# Designing a minibinder for ADP-ribose pyrophosphatase

The target is ADP-ribose pyrophosphatase from Lactobacillaceae.

Target sequence: MTFEERVQSRQLVYQGGLVQVERQEVTLPDQTTATREIVRHQPAVAMLMITAQHKMIVEQQWRAATGGLTVEIPAGKVESGETMDQAAVRELNEETRLTAQHLEAVAQFYTSPGFTDELMKLYVATGLSVVATAFPQDPDEQIRLIKLDLATAVSQVQTGQIQDAKTVMAIWYWQSHPELGVEA

Starting binder: SPLSPLDQRIADNALEKLPKSSDDYKELFRMLEEGAEPIDVDIMVFNIVMDNGLSFEEVYRAQ

Predicted structure:
Amino acid sequence: MTFEERVQSRQLVYQGGLVQVERQEVTLPDQTTATREIVRHQPAVAMLMITAQHKMIVEQQWRAATGGLTVEIPAGKVESGETMDQAAVRELNEETRLTAQHLEAVAQFYTSPGFTDELMKLYVATGLSVVATAFPQDPDEQIRLIKLDLATAVSQVQTGQIQDAKTVMAIWYWQSHPELGVEA
Amino acid sequence: SPLSPLDQRIADNALEKLPKSSDDYKELFRMLEEGAEPIDVDIMVFNIVMDNGLSFEEVYRAQ
């Protein structure tokens, strides 16, 4: 345990609808003290959705945190009482009105462990079809759905048009597994 | 794959909300005439609703 920091105290400094912010006073392994600022976030799921035409589905939307448009794979938080697998199915239905014959987790990672405990699980969804009974609600966000082939997606990562970490990860995963979505 | 009756109804509801002269109307109409895949039609309708400020409940209905 040469790396562990012992928590001496914690203070909740913000309680929002999405995140909680706490400040910790910690003792370092060398017995000195430091302050840690932590953003608590529910776990999340994200979906690399590949159509029969070998295209991924992404969302273009405004992100307040970066002050600009982003291109991102569909993602959402895990709600109370559901598993990550259940959240992935629900978010697939809610975000894109689709269902998948095959839905497989391929990675689990912290999105920014330097300041948040947000844990994300990346899924690959193939064998997609439209869900006949899903009726989306009017969202509080403006979203545009875009289909990208692999070459275009890779190019957009290289040029910096795609800068979202989970989306870059999904594209590189797809690039290393180009058979995904091909006659699954 | 052909559109389900519900998917066809939803696409028709979107067309009814658009001016026939608009680019969105023309593109969705063309997609339906050419037998576009159900997923592609679904994505187009979603974008139409968002881009034009339409009501999801009025477009995504069985009747």

All structures and binding effects here come from computation rather than experiment.

## 1. E37→M, I39→T and F56→M

The binder's E37 grazes target Q53, I39 in helix 3 packs against target L98 and L128, and loop residue F56 lies along target P136 to P139. Do these changes increase binding, decrease it or leave it unchanged?

Prediction: Decreased, sharply. No reliable bound structure emerges. Giving up both a hydrophobic side chain and an aromatic ring may remove too much packing, though no single change can be blamed.

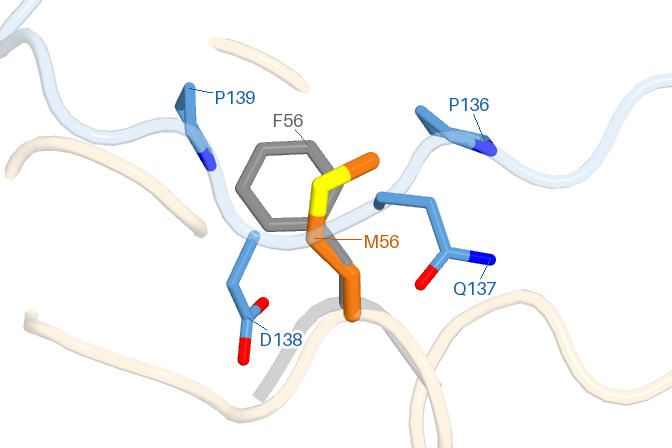
F56→M laid onto the earlier design's pose near P136 to P139, with the old side chain gray, the new one orange and target residues blue. These views use one predicted model apiece and draw its polar contacts as dashes; the text goes by what most predictions agree on, which may be fewer bonds.

## 2. R61→N

Near the binder's C-terminus, R61 only brushes target F135. Is asparagine likely to strengthen binding?

Prediction: No, it is probably neutral. N61 settles against F135, but that contact seems to add little. The starting design remains the incumbent, our best so far.

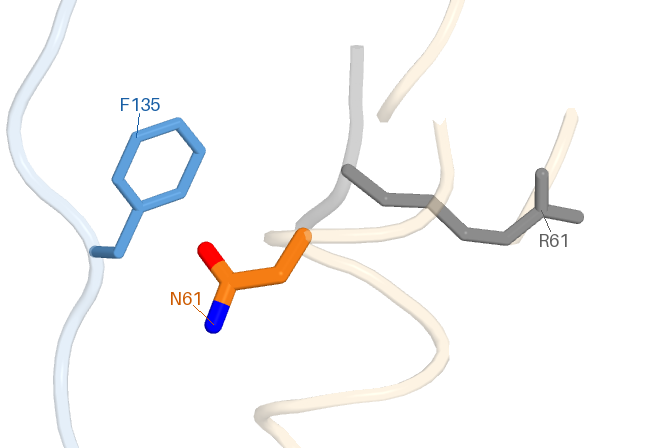
R61→N beside target F135.

## 3. E57→R

The binder's E57, in the same terminal loop, has no lasting contact with the target. Should the arginine variant be considered a downgrade?

Prediction: No, an upgrade, and it becomes the incumbent. R57 makes only glancing contact with target D138. Swapping negative charge for positive near that aspartate may help, but no salt bridge appears.

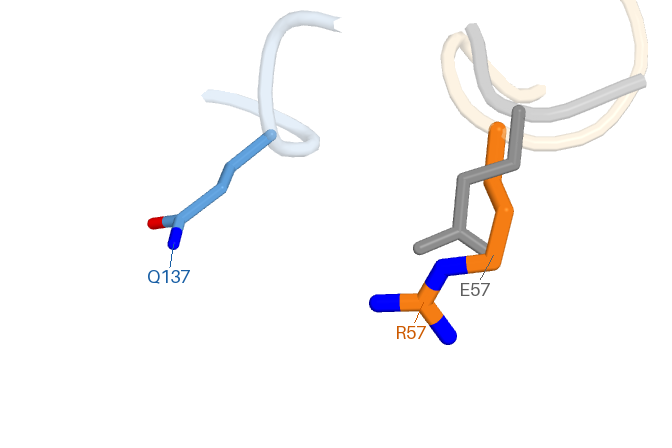
E57→R with target Q137.

## 4. D42→W, I43→M and M50→Q

In binder helix 3, D42 forms a salt bridge with target R97, I43 packs against target I57, L145 and K147, and M50 rests on target P139, Q142 and I143. Does this variant outperform the incumbent?

Prediction: No, it underperforms badly. W42 spreads over target T96, R97, V130 and L145, M43 adds I146, and Q50 hydrogen-bonds to the I143 backbone. Tryptophan may be too bulky here, but the changes cannot be separated.

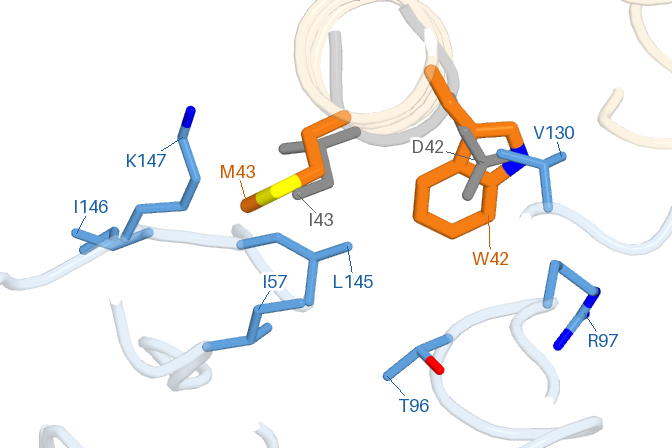
D42→W and I43→M among target I57, T96, R97, V130 and L145 to K147.

## 5. P38→M, I43→M, R57→G and Y60→L

The binder's P38 and R57 skim target V130 and D138, respectively. I43 sits on target I57, L145 and K147, and Y60 on R97, F135 and P136. Does binding rise, fall or hold?

Prediction: It falls steeply. M38 packs against target V130 and M43 again reaches I146, while L60 loses R97. Removing the aromatic ring and the helpful arginine could outweigh the added packing.

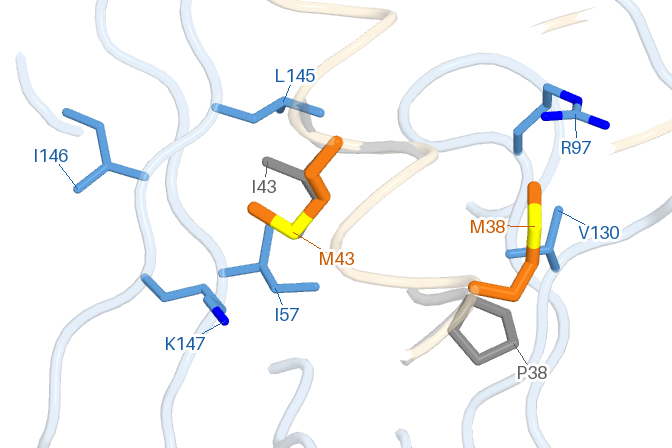
I43→M and P38→M near target I57, R97, V130 and L145 to K147.

## 6. M50→W

The binder's M50 packs against target P139, Q142 and I143, and its backbone hydrogen-bonds to Q142. Is tryptophan likely to strengthen binding?

Prediction: No, it probably weakens it greatly. W50 touches target P139, E141 and Q142 and hydrogen-bonds to the I143 backbone, but loses the Q142 bond and the packing on I143. A large, rigid ring seems to fit this spot poorly.

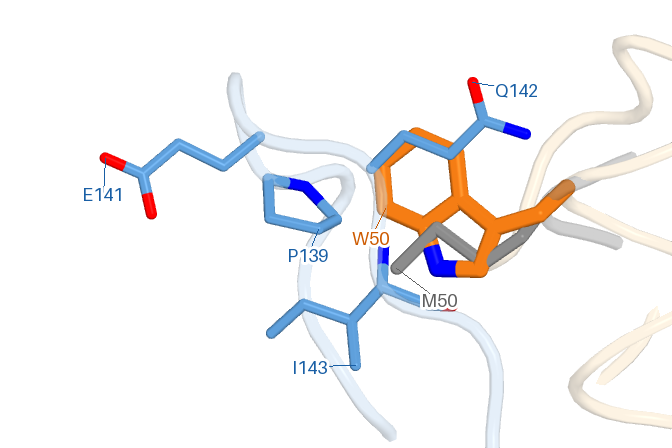
M50→W against target P139 and E141 to I143.

## 7. L6→W, I39→A, F46→Y and R57→M

L6 in binder helix 1 contacts target A132 and F135. The binder's I39 meets target L98, L128 and S129, F46 covers I143 and L145, and R57 grazes D138. Would this set be a downgrade?

Prediction: Yes, a severe one, with no dependable placement on the target. Alanine offers little to replace isoleucine's packing, and tryptophan might crowd position 6, but both explanations are guesses.

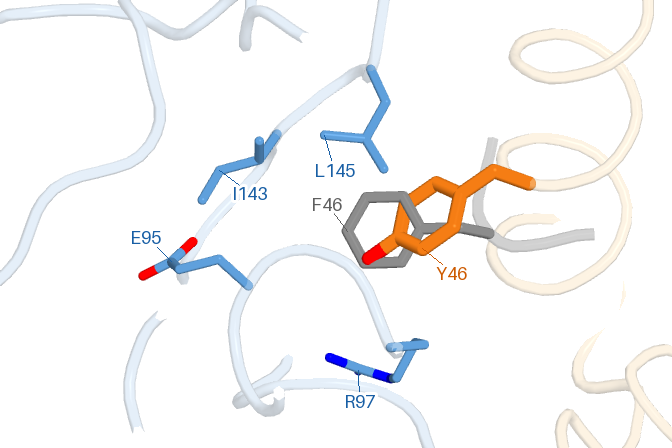
F46→Y with target E95, R97, I143 and L145.

## 8. D42→H, M50→Q and Y60→F

The binder's D42 pairs with target R97 and touches V130. M50 lies on target P139, Q142 and I143, and Y60 on R97, F135 and P136. Does this variant beat the incumbent?

Prediction: Yes, it outperforms, and all three changes carry forward. H42 hydrogen-bonds to the target's T96 backbone and packs against R97, L98 and V130. Q50 bonds to the I143 backbone, while F60 keeps only R97.

The binder's D7 and position 42 both lose their salt bridges to target R97, so hydrogen bonds and packing apparently compensate. Design 4 also had Q50, which suggests its trouble lay with W42, M43 or the combination.

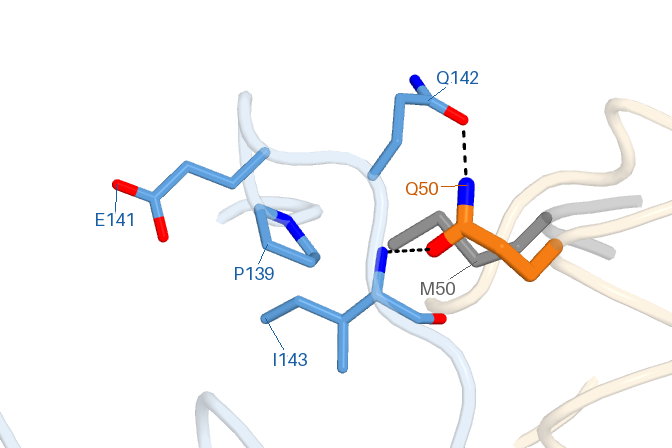
M50→Q beside target P139 and E141 to I143.

## 9. I39→E, F46→Y and R61→K

The binder's I39 now contacts target I57 and L98, and F46 spans E95, T96, R97, I143 and L145. R61 has no consistent partner. Is binding increased, decreased or unchanged?

Prediction: Essentially unchanged, so the incumbent stays. E39 forms a salt bridge with target K147 and hydrogen bonds to T51 and the Q53 backbone. Y46 adds a bond to the E95 backbone, and K61 brushes A132. The new polar contacts may only repay the cost of shedding water.

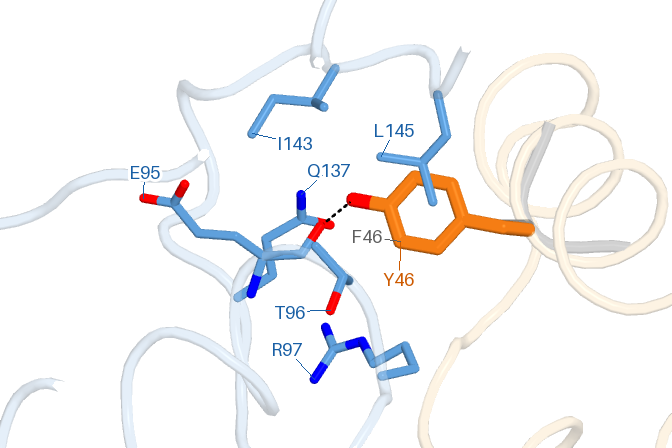
F46→Y among target E95 to R97, Q137, I143 and L145.

## 10. L6→N, E37→K, Q50→N and F56→S

The binder's L6 packs against target V130 and A132, and E37 skims Q53. Q50 rests on target Q142 and I143, and F56 on R97. Are these changes likely to strengthen binding?

Prediction: No, they probably weaken it substantially. N6 and K37 hardly reach the target. N50 keeps the bond to the I143 backbone without the packing, and S56 hydrogen-bonds to R97. The shorter polar side chains seem unable to replace the lost surface.

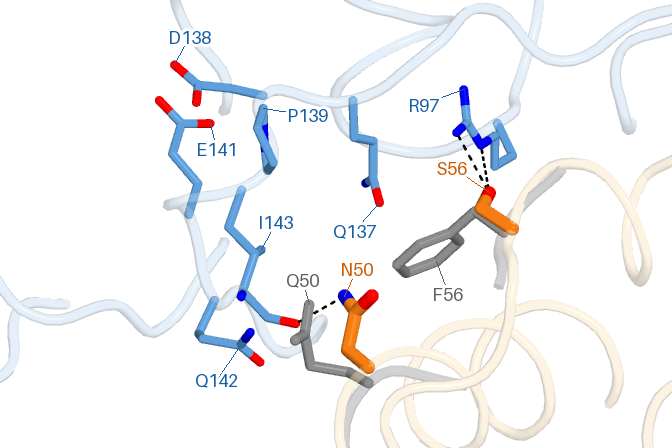
Q50→N and F56→S near target R97, Q137 to P139 and E141 to I143.

## 11. F46→S, D51→Q, S55→N and F56→K

The binder's F46 bridges target E95 to R97, I143 and L145. D51 pairs with target R144, S55 has no steady partner, and F56 leans on R97. Should we count this variant as a downgrade?

Prediction: Yes, a large one. S46 scarcely reaches target L145, Q51 loses the salt bridge, N55 stays unengaged, and K56 shifts to F135 and D138. Removing the central ring is a plausible cause, as is losing the charge pair.

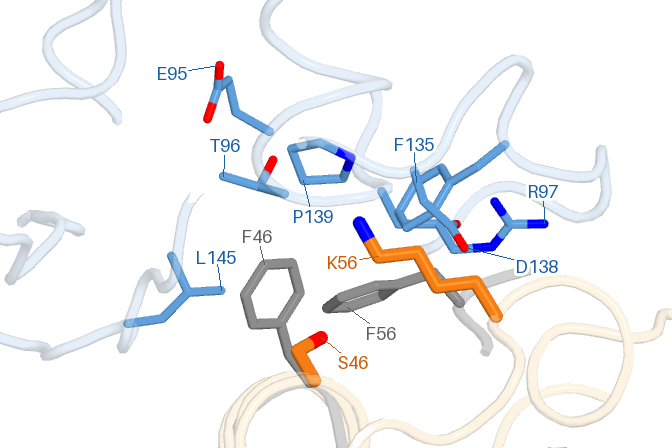
F46→S and F56→K with target E95 to R97, F135, D138, P139 and L145.

## 12. I39→E, D51→E, S55→D and F60→Y

The binder's I39 sits on target I57 and L98, D51 pairs with R144, and F60 touches R97. S55 makes no regular contact. Does this variant outperform the incumbent?

Prediction: Yes, and it takes over with all four changes. E39 pairs with target K147 and hydrogen-bonds to T51 and the backbones of A52 and Q53. E51 keeps R144, Y60 keeps R97, and D55 remains free.

Extra negative charge may complement the target's K147 and R144. However, E39 also appeared in the neutral design 9, so it cannot take sole credit.

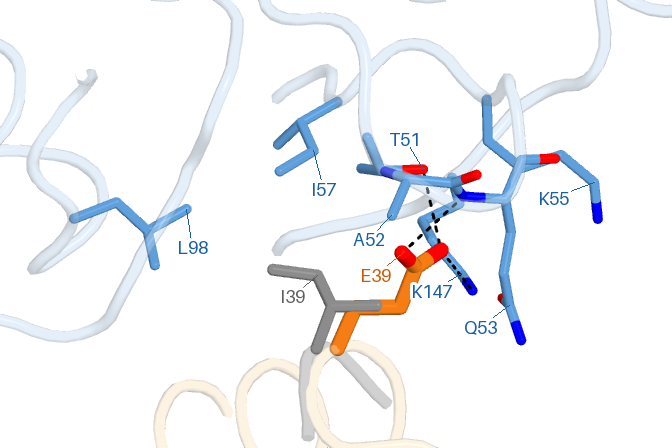
I39→E among target T51 to Q53, K55, I57, L98 and K147.

## 13. E37→D

Just before helix 3, the binder's E37 now packs against target Q53. Does shortening it raise binding, lower it or leave it alone?

Prediction: About unchanged, and E37 stays. D37 hydrogen-bonds to Q53, apparently an even trade for the packing.

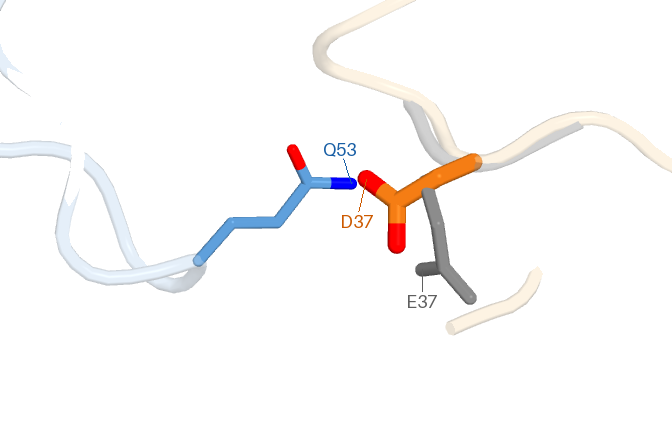
E37→D beside target Q53.

## 14. D7→G, F46→K and N47→R

The binder's D7 touches target V130, and F46 covers E95 to R97, I143 and L145. N47 rests on target R144 and hydrogen-bonds to the L145 backbone. Is this set likely to strengthen binding?

Prediction: No, it probably weakens it severely. G7 retains little contact, and K46 bonds to the target's E95 backbone but loses I143. R47 gives up the L145 bond and puts positive charge beside R144, so repulsion may contribute. The binder's E39 also loses its hydrogen bonds.

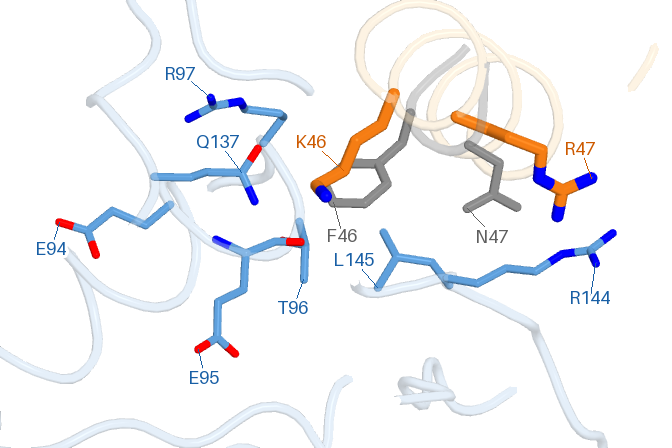
F46→K and N47→R near target E94 to R97, Q137, R144 and L145.

## 15. E39→K, D40→R, F46→L and F56→V

The binder's E39 and D40 both form salt bridges with target K147. F46 occupies the middle of the interface, by target I143 and L145, and F56 contacts R97 and Q137. Is this variant a downgrade?

Prediction: Yes, a major one, and its position on the target is uncertain. Reversing both charges would be expected to repel K147, and replacing the rings with smaller groups may add to the cost.

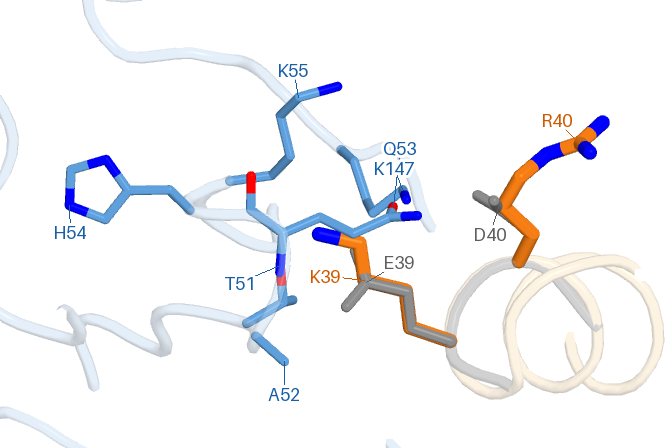
E39→K and D40→R laid onto the earlier design's pose near target T51 to K55 and K147.

## 16. Q50→M

The binder's Q50 now hydrogen-bonds to target Q137 and the E141 backbone while packing against Q142 and I143. Does restoring methionine outperform the incumbent?

Prediction: No, it underperforms. M50 keeps the packing but loses the hydrogen bonds. Because this change is made alone, it suggests that glutamine's polar tip matters.

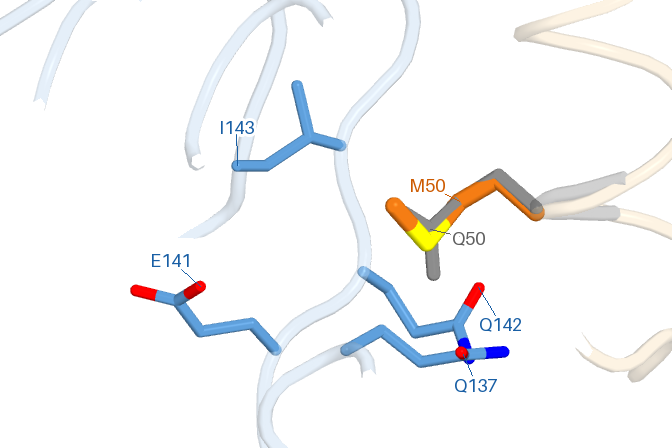
Q50→M with target Q137 and E141 to I143.

## 17. D7→Y, N47→Y and R61→I

The binder's D7 contacts target V130, N47 engages R144 and the L145 backbone, and R61 grazes A132. Does binding increase, decrease or stay the same?

Prediction: It decreases greatly. Y7 packs against target S129 and V130 and bonds to the V130 backbone, while I61 still only skims A132. Y47 loses steady contact altogether. As in design 14, losing asparagine's backbone bond is a reasonable suspect, though neither design isolates it.

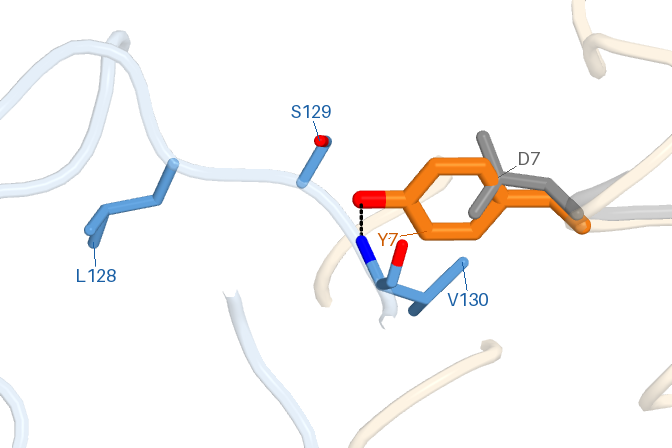
D7→Y beside target L128 to V130.

## What this target wants

Design 12 is the best overall, with a confidently modelled interface and far better predicted binding than the start. It carries I39→E, D42→H, M50→Q, D51→E, S55→D and E57→R.

Final binder: SPLSPLDQRIADNALEKLPKSSDDYKELFRMLEEGAEPEDVHIMVFNIVQENGLDFREVYRAQ

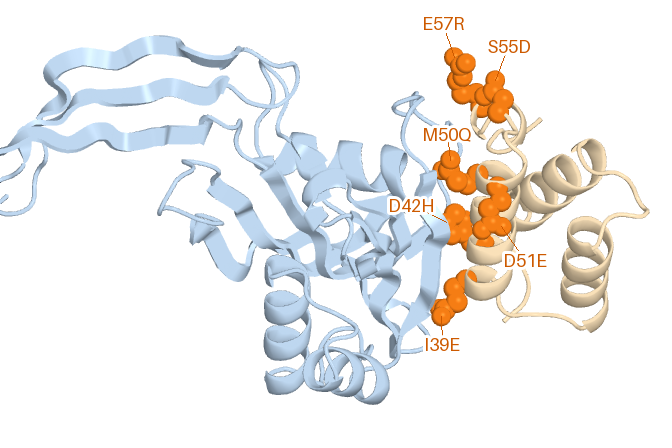
The final complex, with the target pale blue, the binder pale orange and side chains that differ from the start as orange spheres.

The predictions favor an interface built on binder helix 3, with an aromatic ring at position 46 between target R97, I143 and L145, and isoleucine at 43 against L145 and K147. Around them, binder H42 and N47 hydrogen-bond to the target backbone, while acidic residues at 39, 40 and 51 meet target K147 and R144.

At the edges, they favor binder L6 against target V130 and A132, and aromatic residues at 56 and 60 against target R97. Positions 37 and 61 tolerate some variation.

Glutamine at binder position 50 and arginine at 57 have the most direct support, since each is tested alone. The rest is inferred from contacts and combined changes. The predictions argue against tryptophan at 50 and, less directly, against shrinking F46 or F56, replacing N47 with something bulky, or placing positive charge opposite the target's R144 and K147.